Biochemist: The target is an archaeal MoaD/ThiS family protein, with this sequence: MDLFIQKFNQSLFYYSIGFMRIKVALYPEKNNSDLKIKSENATVLDVLTKLNIKPDTVIVMRDSKPIPVDDNINDGDKLKIIKVASGG

The starting nanobody, numbered sequentially along its chain, is: QVQLVESGGGLVQAGDSLRLSCAASGLTIRNYIMGWFRQAPGREREFVASIVSEDVELYGTDSVKGRFAISRDNAKNTMYLQMNSLKPEDTAVYYCAASKSGPWSDGYDYWGQGTQVTVSS

Predicted complex (target, then binder):
Amino acid sequence: MDLFIQKFNQSLFYYSIGFMRIKVALYPEKNNSDLKIKSENATVLDVLTKLNIKPDTVIVMRDSKPIPVDDNINDGDKLKIIKVASGG
Amino acid sequence: QVQLVESGGGLVQAGDSLRLSCAASGLTIRNYIMGWFRQAPGREREFVASIVSEDVELYGTDSVKGRFAISRDNAKNTMYLQMNSLKPEDTAVYYCAASKSGPWSDGYDYWGQGTQVTVSS
Repeated sequence: MDLFIQKFNQSLFYYSIGFMRIKVALYPEKNNSDLKIKSENATVLDVLTKLNIKPDTVIVMRDSKPIPVDDNINDGDKLKIIKVASGG
Repeated sequence: QVQLVESGGGLVQAGDSLRLSCAASGLTIRNYIMGWFRQAPGREREFVASIVSEDVELYGTDSVKGRFAISRDNAKNTMYLQMNSLKPEDTAVYYCAASKSGPWSDGYDYWGQGTQVTVSS
């Protein structure tokens, strides 16, 4: 059995068991939460919706890189959500 | 008119627990982000905790995480803050507040008058 195929199958198994846990930190407030998100097709936008955050008011960072709101999230992700100034 | 009324504050010793209550009228707390803030003398008001929705809670990062727990009872239209392992640095006036504008501190439009918590060593 190819090792690549087994790793892919484990990802599918995890995705089908219901939910994932991610960590978020909100800035500048420095607030944080552990979120439980439904695994299937979960995106950054789903996280923002759970937090009652309008997507056009923030930049979302993962691994020190900004990510778009339609990007998928993975179990164990740590997101920084940074409030942006009004784009005047 | 919207009114938020805190209760449950008082003088306690370090290590004690307190439970604060915030009774709301003029709004339905289920429809708001409900939060707790505190202000010690000579300091800026700081965020303590909030309930954004039924399963989403936020906490301040360093001083309260793991010791404080926010909750609400929608049927009683009342929010709570359980404070455990209290320390002298938790001494402050505690305010409840309500927001329709997301979880940011500047989005809170309604505020209670506060309840004093004093923790002696």

Structural biologist: The structures here are modeled complexes, and every binding outcome is a prediction drawn from them, not a measurement.

Biochemist: What does Glu57Gln do, in the nanobody's CDR2?

Structural biologist: It is computed to be favorable and becomes the reference. Both residues hydrogen-bond to target Ser33 through their backbone, so the contacts don't explain the gain. Shedding a negative charge may contribute.

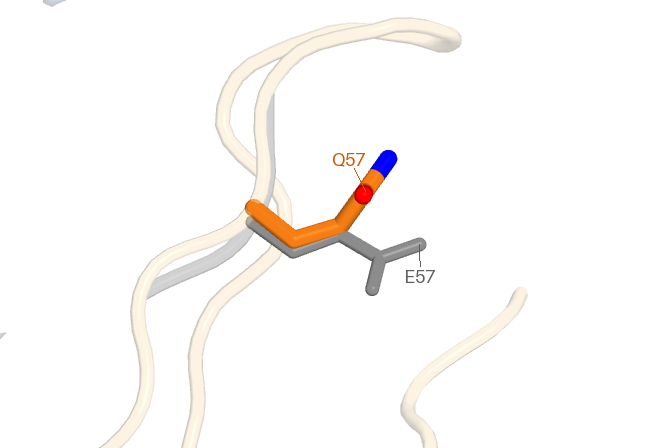
Glu57Gln, with no target residue near enough to draw; close-ups show the old side chain in gray, the new in orange and target residues in blue. Throughout, dashed lines are the polar contacts of just the one model drawn; the discussion ignores those that don't recur across predictions.

Biochemist: And Trp104Ile, in CDR3?

Structural biologist: That is expected to reduce affinity sharply. Tryptophan lies against target Leu26, Glu29, Ile53 and Lys83, whereas the isoleucine variant has no reliable placement on the target. A smaller hydrophobic group probably cannot cover the surface that the broad indole ring does.

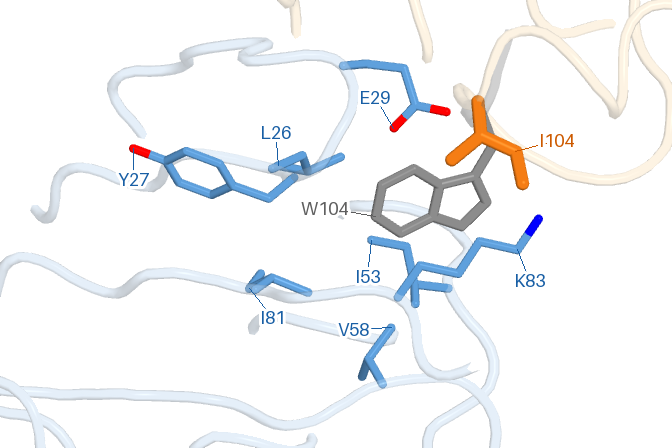
Trp104Ile amid target Leu26, Tyr27, Glu29, Ile53, Val58, Ile81 and Lys83.

Biochemist: What about two CDR2 mutations together, Glu54Asp/Tyr59Arg?

Structural biologist: The pair comes out ahead in the prediction, and both are carried forward. Arginine keeps tyrosine's backbone-to-backbone hydrogen bond with target Asn32 and adds a salt bridge to target Asp34. Neither acid at binder position 54 makes a lasting contact. The salt bridge is the likelier cause, but neither mutation is tested alone.

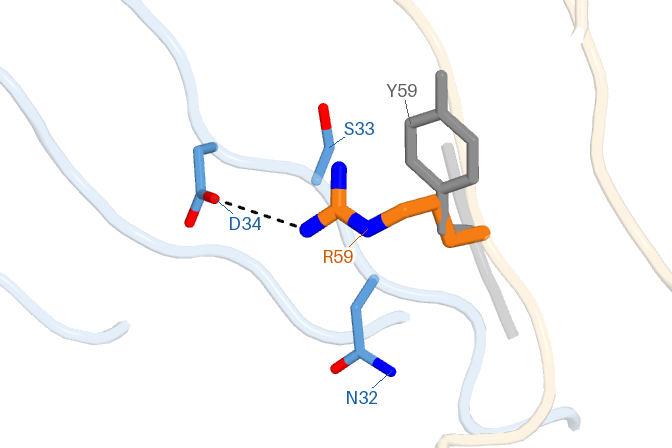
Tyr59Arg beside target Asn32, Ser33 and Asp34.

Biochemist: How does Pro103Asn fare in CDR3?

Structural biologist: It is computed to be strongly unfavorable. Proline rests on target Leu26 and Ile53, and with asparagine the model finds no convincing binding mode. A polar amide is likely a poor match for those hydrocarbon side chains, and the loop may also miss proline's rigidity.

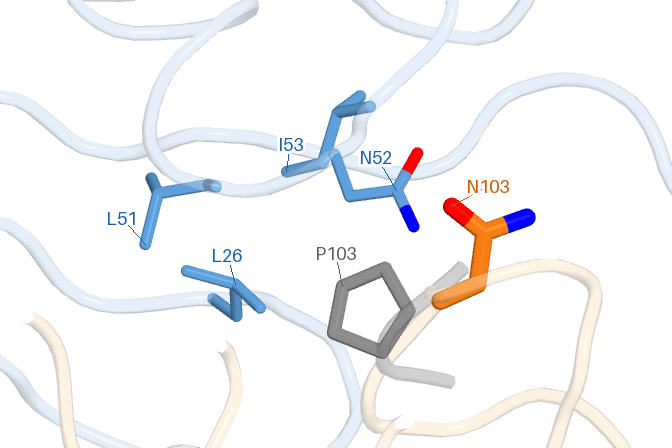
Pro103Asn laid onto the earlier design's pose, near target Leu26, Leu51, Asn52 and Ile53.

Biochemist: And Leu58Thr/Pro103Ile, with one mutation in each of those loops?

Structural biologist: This variant comes out behind in the prediction. Isoleucine keeps proline's partners and also reaches target Leu51. Threonine trades leucine's packing on target Leu26, Asn31 and Asn32 for contact and a hydrogen bond with Ser33. CDR2 seems to shift: binder Asp55 and Gln57 form backbone bonds with target Lys36 and Asp34, while the Gln57 bond to Ser33 and binder Val52's contact with Leu51 disappear. The loss can't be assigned to either mutation.

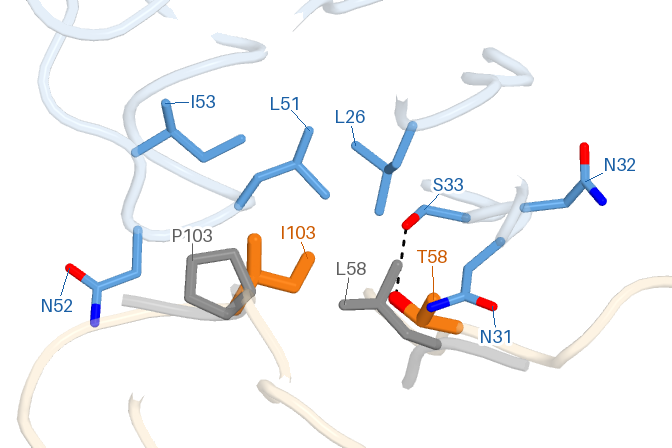
Leu58Thr/Pro103Ile with target Leu26, Asn31, Asn32, Ser33, Leu51, Asn52 and Ile53.

Biochemist: What if the amide at binder position 57 is shortened, with Gln57Asn?

Structural biologist: That is expected to hurt, so glutamine stays. The backbone bond to target Ser33 persists, and the contacts offer no explanation. Asparagine is also neutral, so lack of charge cannot be all this position needs.

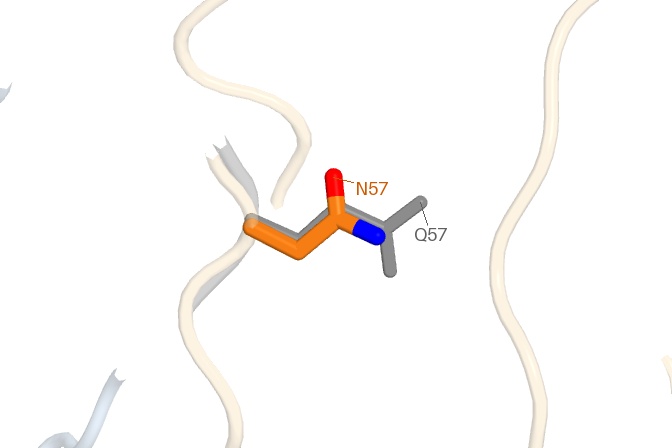
Gln57Asn, with no target residue close enough to be drawn.

Biochemist: What happens with Pro103Asp?

Structural biologist: It falls far behind in the prediction. Proline's packing against target Leu26 and Ile53 gives way to a complex with no dependable arrangement. Stripping water from a carboxylate to set it against nonpolar residues is probably costly.

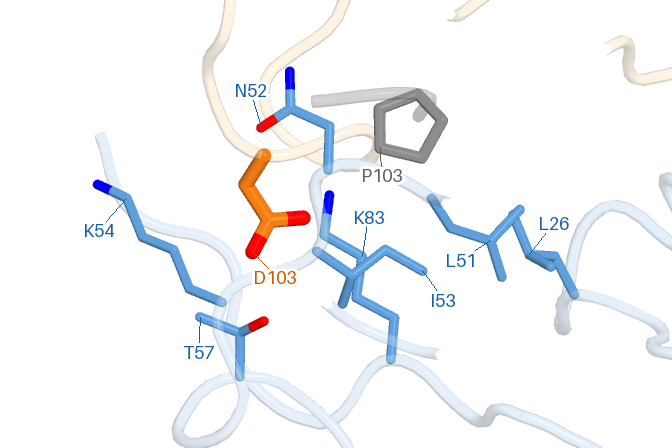
Pro103Asp laid onto the earlier design's pose, near target Leu26, Leu51, Asn52, Ile53 and Lys83.

Biochemist: And Ser105Asn, further along CDR3?

Structural biologist: It is expected to enhance affinity and joins the reference. Serine hydrogen-bonds to target Glu29 through both backbone and side chain. Asparagine keeps the backbone bond, leans against Glu29 and gains a hydrogen bond to target Asn31. Reaching that second residue plausibly outweighs two side effects: binder Trp104 loses contact with target Tyr27, and binder Asp106 comes close to the like-charged Glu29.

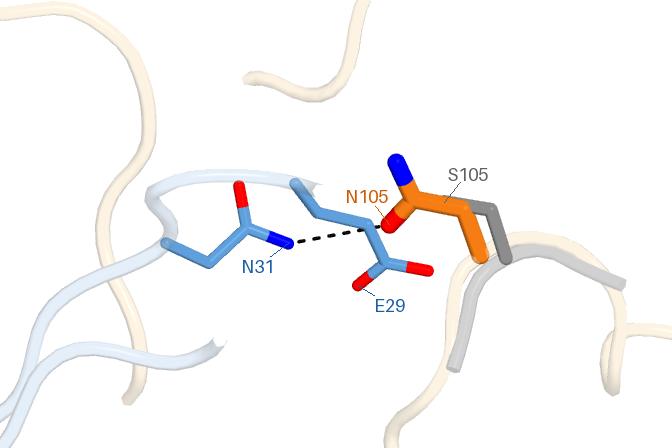
Ser105Asn next to target Glu29 and Asn31.

Biochemist: Back in CDR2, what does Val56Asp do?

Structural biologist: It is computed to be highly unfavorable. Aspartate retains valine's contacts with target Leu35 and Lys50, and even adds a salt bridge to Lys50 and a hydrogen bond to the backbone of target Lys36. But binder Asp55 loses its own bridge to Lys50. The new acid seems merely to take over its neighbor's partner, while putting charge against a leucine.

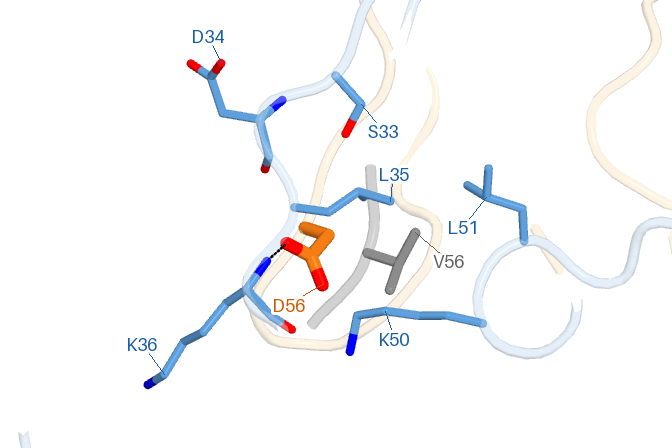
Val56Asp among target Ser33, Asp34, Leu35, Lys36, Lys50 and Leu51.

Biochemist: How about Asn105Asp?

Structural biologist: The prediction puts it behind the reference. The backbone bond and packing with target Glu29 survive, but the hydrogen bond to target Asn31 goes. Although binder Asp106 is no longer near Glu29, the new carboxylate is, and probably repels it.

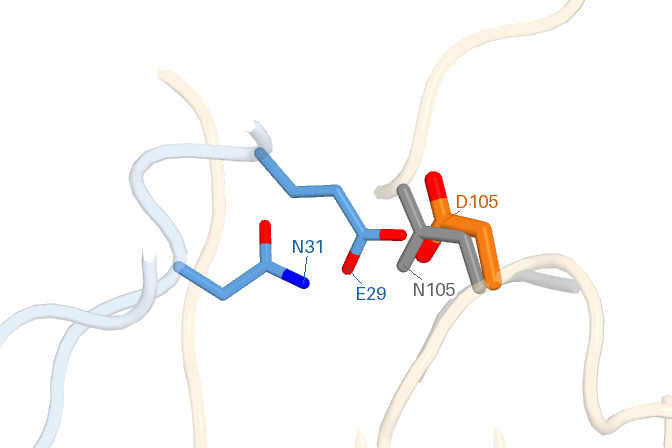
Asn105Asp beside target Glu29 and Asn31.

Biochemist: And the opposite charge, Asn105Arg?

Structural biologist: This too is expected to reduce affinity. Arginine could in principle pair with target Glu29, but no salt bridge forms. Only the backbone bond remains, without asparagine's packing on Glu29 or its bond to target Asn31. A nearby opposite charge evidently doesn't guarantee a usable geometry.

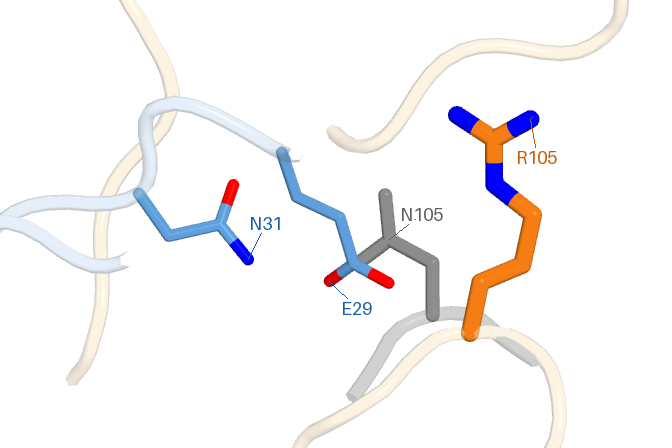
Asn105Arg with target Glu29 and Asn31.

Biochemist: What does Asn105Pro give?

Structural biologist: It is expected to hurt badly. Proline still touches target Glu29, but it has no backbone NH to donate, and the hydrogen bonds to both Glu29 and Asn31 vanish. Binder Leu58 also loses contact with target Asn32. Losing the backbone bond may be why this costs more than aspartate or arginine.

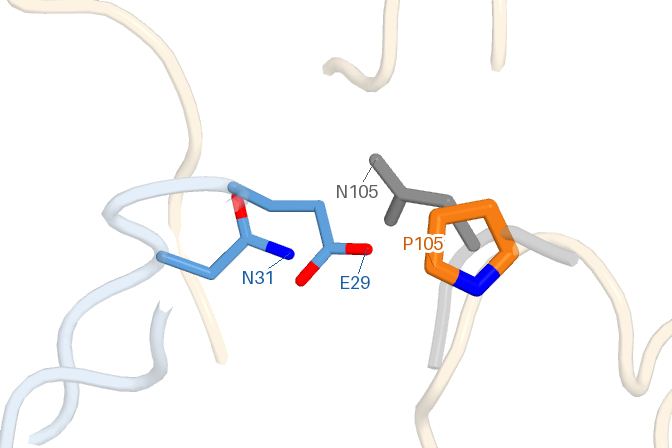
Asn105Pro near target Glu29 and Asn31.

Biochemist: And the combination Asp55Glu/Pro103Ala?

Structural biologist: It comes out well behind in the prediction. Glutamate preserves aspartate's salt bridge to target Lys50. Alanine gives up proline's packing on target Leu26 and Ile53 and only grazes Leu51 and Asn52. That points toward the alanine, though this variant cannot separate the two.

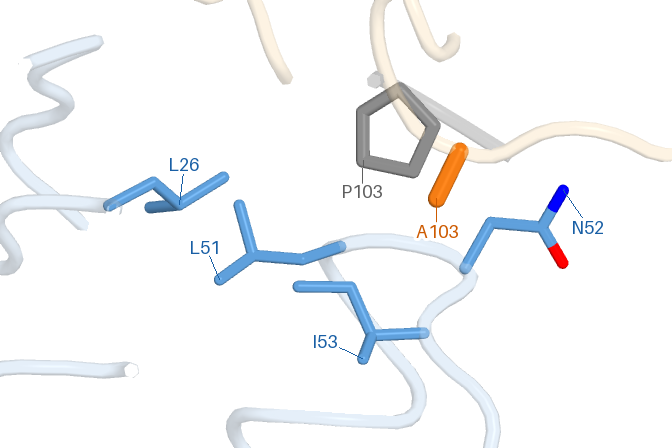
Pro103Ala with target Leu26, Leu51, Asn52 and Ile53.

Biochemist: What does Leu58Thr do by itself?

Structural biologist: It is computed to be unfavorable. Leucine fits against target Leu26, Asn31, Asn32 and Ser33, while threonine makes only glancing contact with these and with Leu51. The shorter, more polar side chain seems to leave the site underfilled, which could also account for the earlier Leu58Thr/Pro103Ile result.

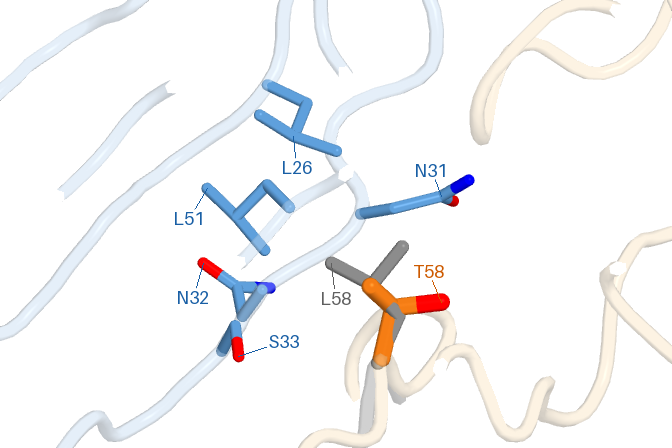
Leu58Thr facing target Leu26, Asn31, Asn32, Ser33 and Leu51.

Biochemist: And a ring there, Leu58His?

Structural biologist: Histidine is expected to reduce affinity substantially. It touches the same target residues as leucine, so the contacts alone don't explain the drop. Perhaps a flat, polar ring suits the surface near target Leu26 less well than a branched hydrocarbon.

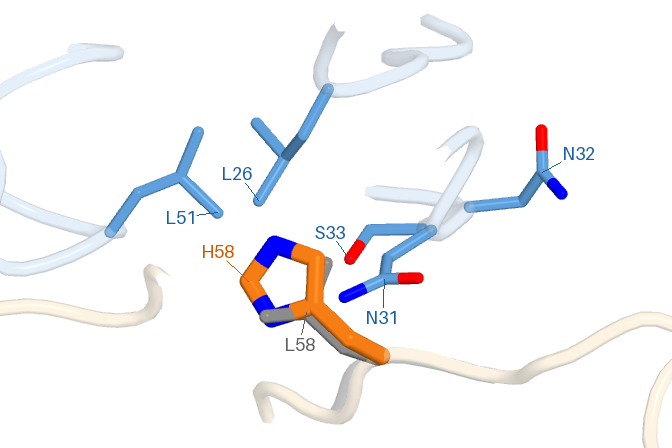
Leu58His against target Leu26, Asn31, Asn32, Ser33 and Leu51.

Biochemist: How does Pro103Phe/Asp106Asn, both in CDR3, turn out?

Structural biologist: It is computed to be very unfavorable, and no trustworthy complex emerges. In the reference, proline sits on target Leu26 and Ile53, and aspartate forms a salt bridge with target Lys83. Phenylalanine may be too bulky, and asparagine lacks the charge for that bridge, but their effects can't be told apart.

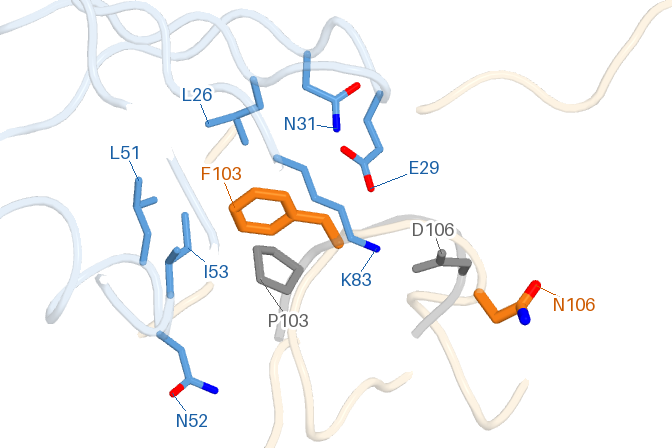
Pro103Phe/Asp106Asn with target Leu26, Glu29, Asn31, Leu51, Asn52, Ile53 and Lys83.

Biochemist: What about Asn105Tyr?

Structural biologist: It trails the reference in the prediction. Like arginine, tyrosine keeps the backbone bond to target Glu29 but loses the packing there and the hydrogen bond to Asn31. Binder Trp104 picks up a contact with target Ile53, apparently too little to compensate.

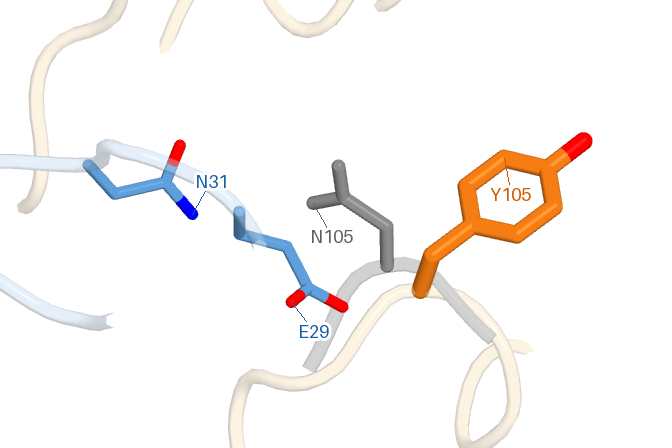
Asn105Tyr beside target Glu29 and Asn31.

Biochemist: And Asp106Ser?

Structural biologist: It is expected to make little difference, so the reference keeps aspartate. Serine replaces the salt bridge to target Lys83 with a hydrogen bond and removes the negative charge near target Glu29. Weaker attraction and relieved repulsion may roughly cancel. That casts suspicion on the phenylalanine in the earlier pair, although serine is not asparagine.

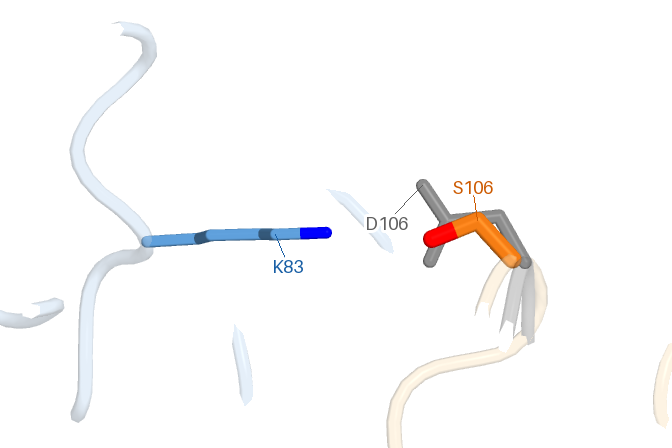
Asp106Ser next to target Lys83.

Biochemist: What does Pro103Ala do alone?

Structural biologist: It is expected to hurt severely. Where proline sits firmly on target Leu26 and Ile53, alanine merely brushes them and their neighbors, and binder Leu58 loses contact with target Asn32. A methyl group probably neither fills the site nor braces the loop. Alanine thus suffices for a loss as large as that of Asp55Glu/Pro103Ala.

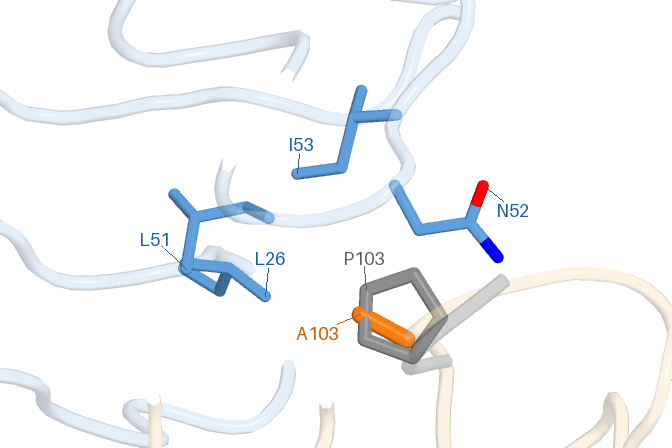
Pro103Ala near target Leu26, Leu51, Asn52 and Ile53.

Biochemist: Which design is best overall?

Structural biologist: The one carrying Glu54Asp/Glu57Gln/Tyr59Arg/Ser105Asn. It comes out far ahead of the starting nanobody in the prediction, with a confidently modeled interface. Its sequence is: QVQLVESGGGLVQAGDSLRLSCAASGLTIRNYIMGWFRQAPGREREFVASIVSDDVQLRGTDSVKGRFAISRDNAKNTMYLQMNSLKPEDTAVYYCAASKSGPWNDGYDYWGQGTQVTVSS

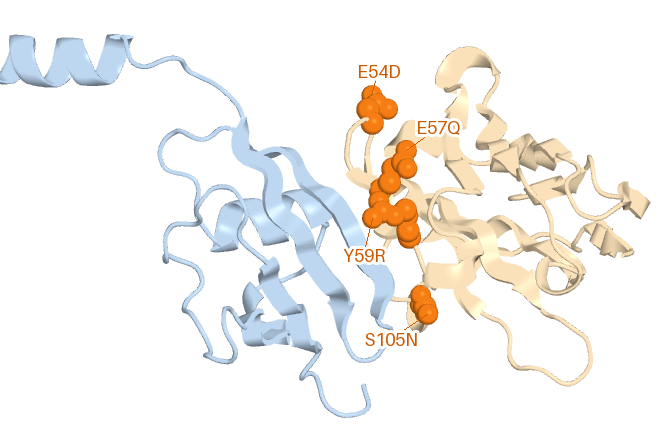
The whole final complex, with the target in pale blue, the binder in pale orange and side chains that differ from the start as orange spheres.

Biochemist: So what does this target want from a binder?

Structural biologist: The predictions favor a snug, largely nonpolar core around target Leu26, made from binder Leu58, Pro103 and Trp104. That means a branched hydrocarbon at 58, a compact ring at 103 and a broad aromatic at 104. Isoleucine keeps the contacts at 103 but is never tested alone. Binder Val56 adds a nonpolar contact with target Leu35 and Lys50. Binder Ile33, Phe47 and Val52 touch target Asn52, Asn31 and Leu51, respectively, but their preferences are untested.

Around that core, the models favor well-placed polar groups. Binder position 105 does best with asparagine, whose backbone bonds to target Glu29 while its amide reaches Asn31. Binder Gln57 and Arg59 make backbone bonds to target Ser33 and Asn32. Arg59 also pairs with target Asp34, though its benefit is seen only alongside Glu54Asp. Binder Asp55 pairs with target Lys50, and position 106 can meet target Lys83 with either aspartate or serine.

The predictions argue against shrinking the core residues, putting polar groups at binder positions 58 or 103, and placing an acid at 56. They also disfavor shortening Gln57, and charged or bulky side chains at 105. Proline is the costliest choice tried at 105, where it removes the backbone hydrogen bond to the target.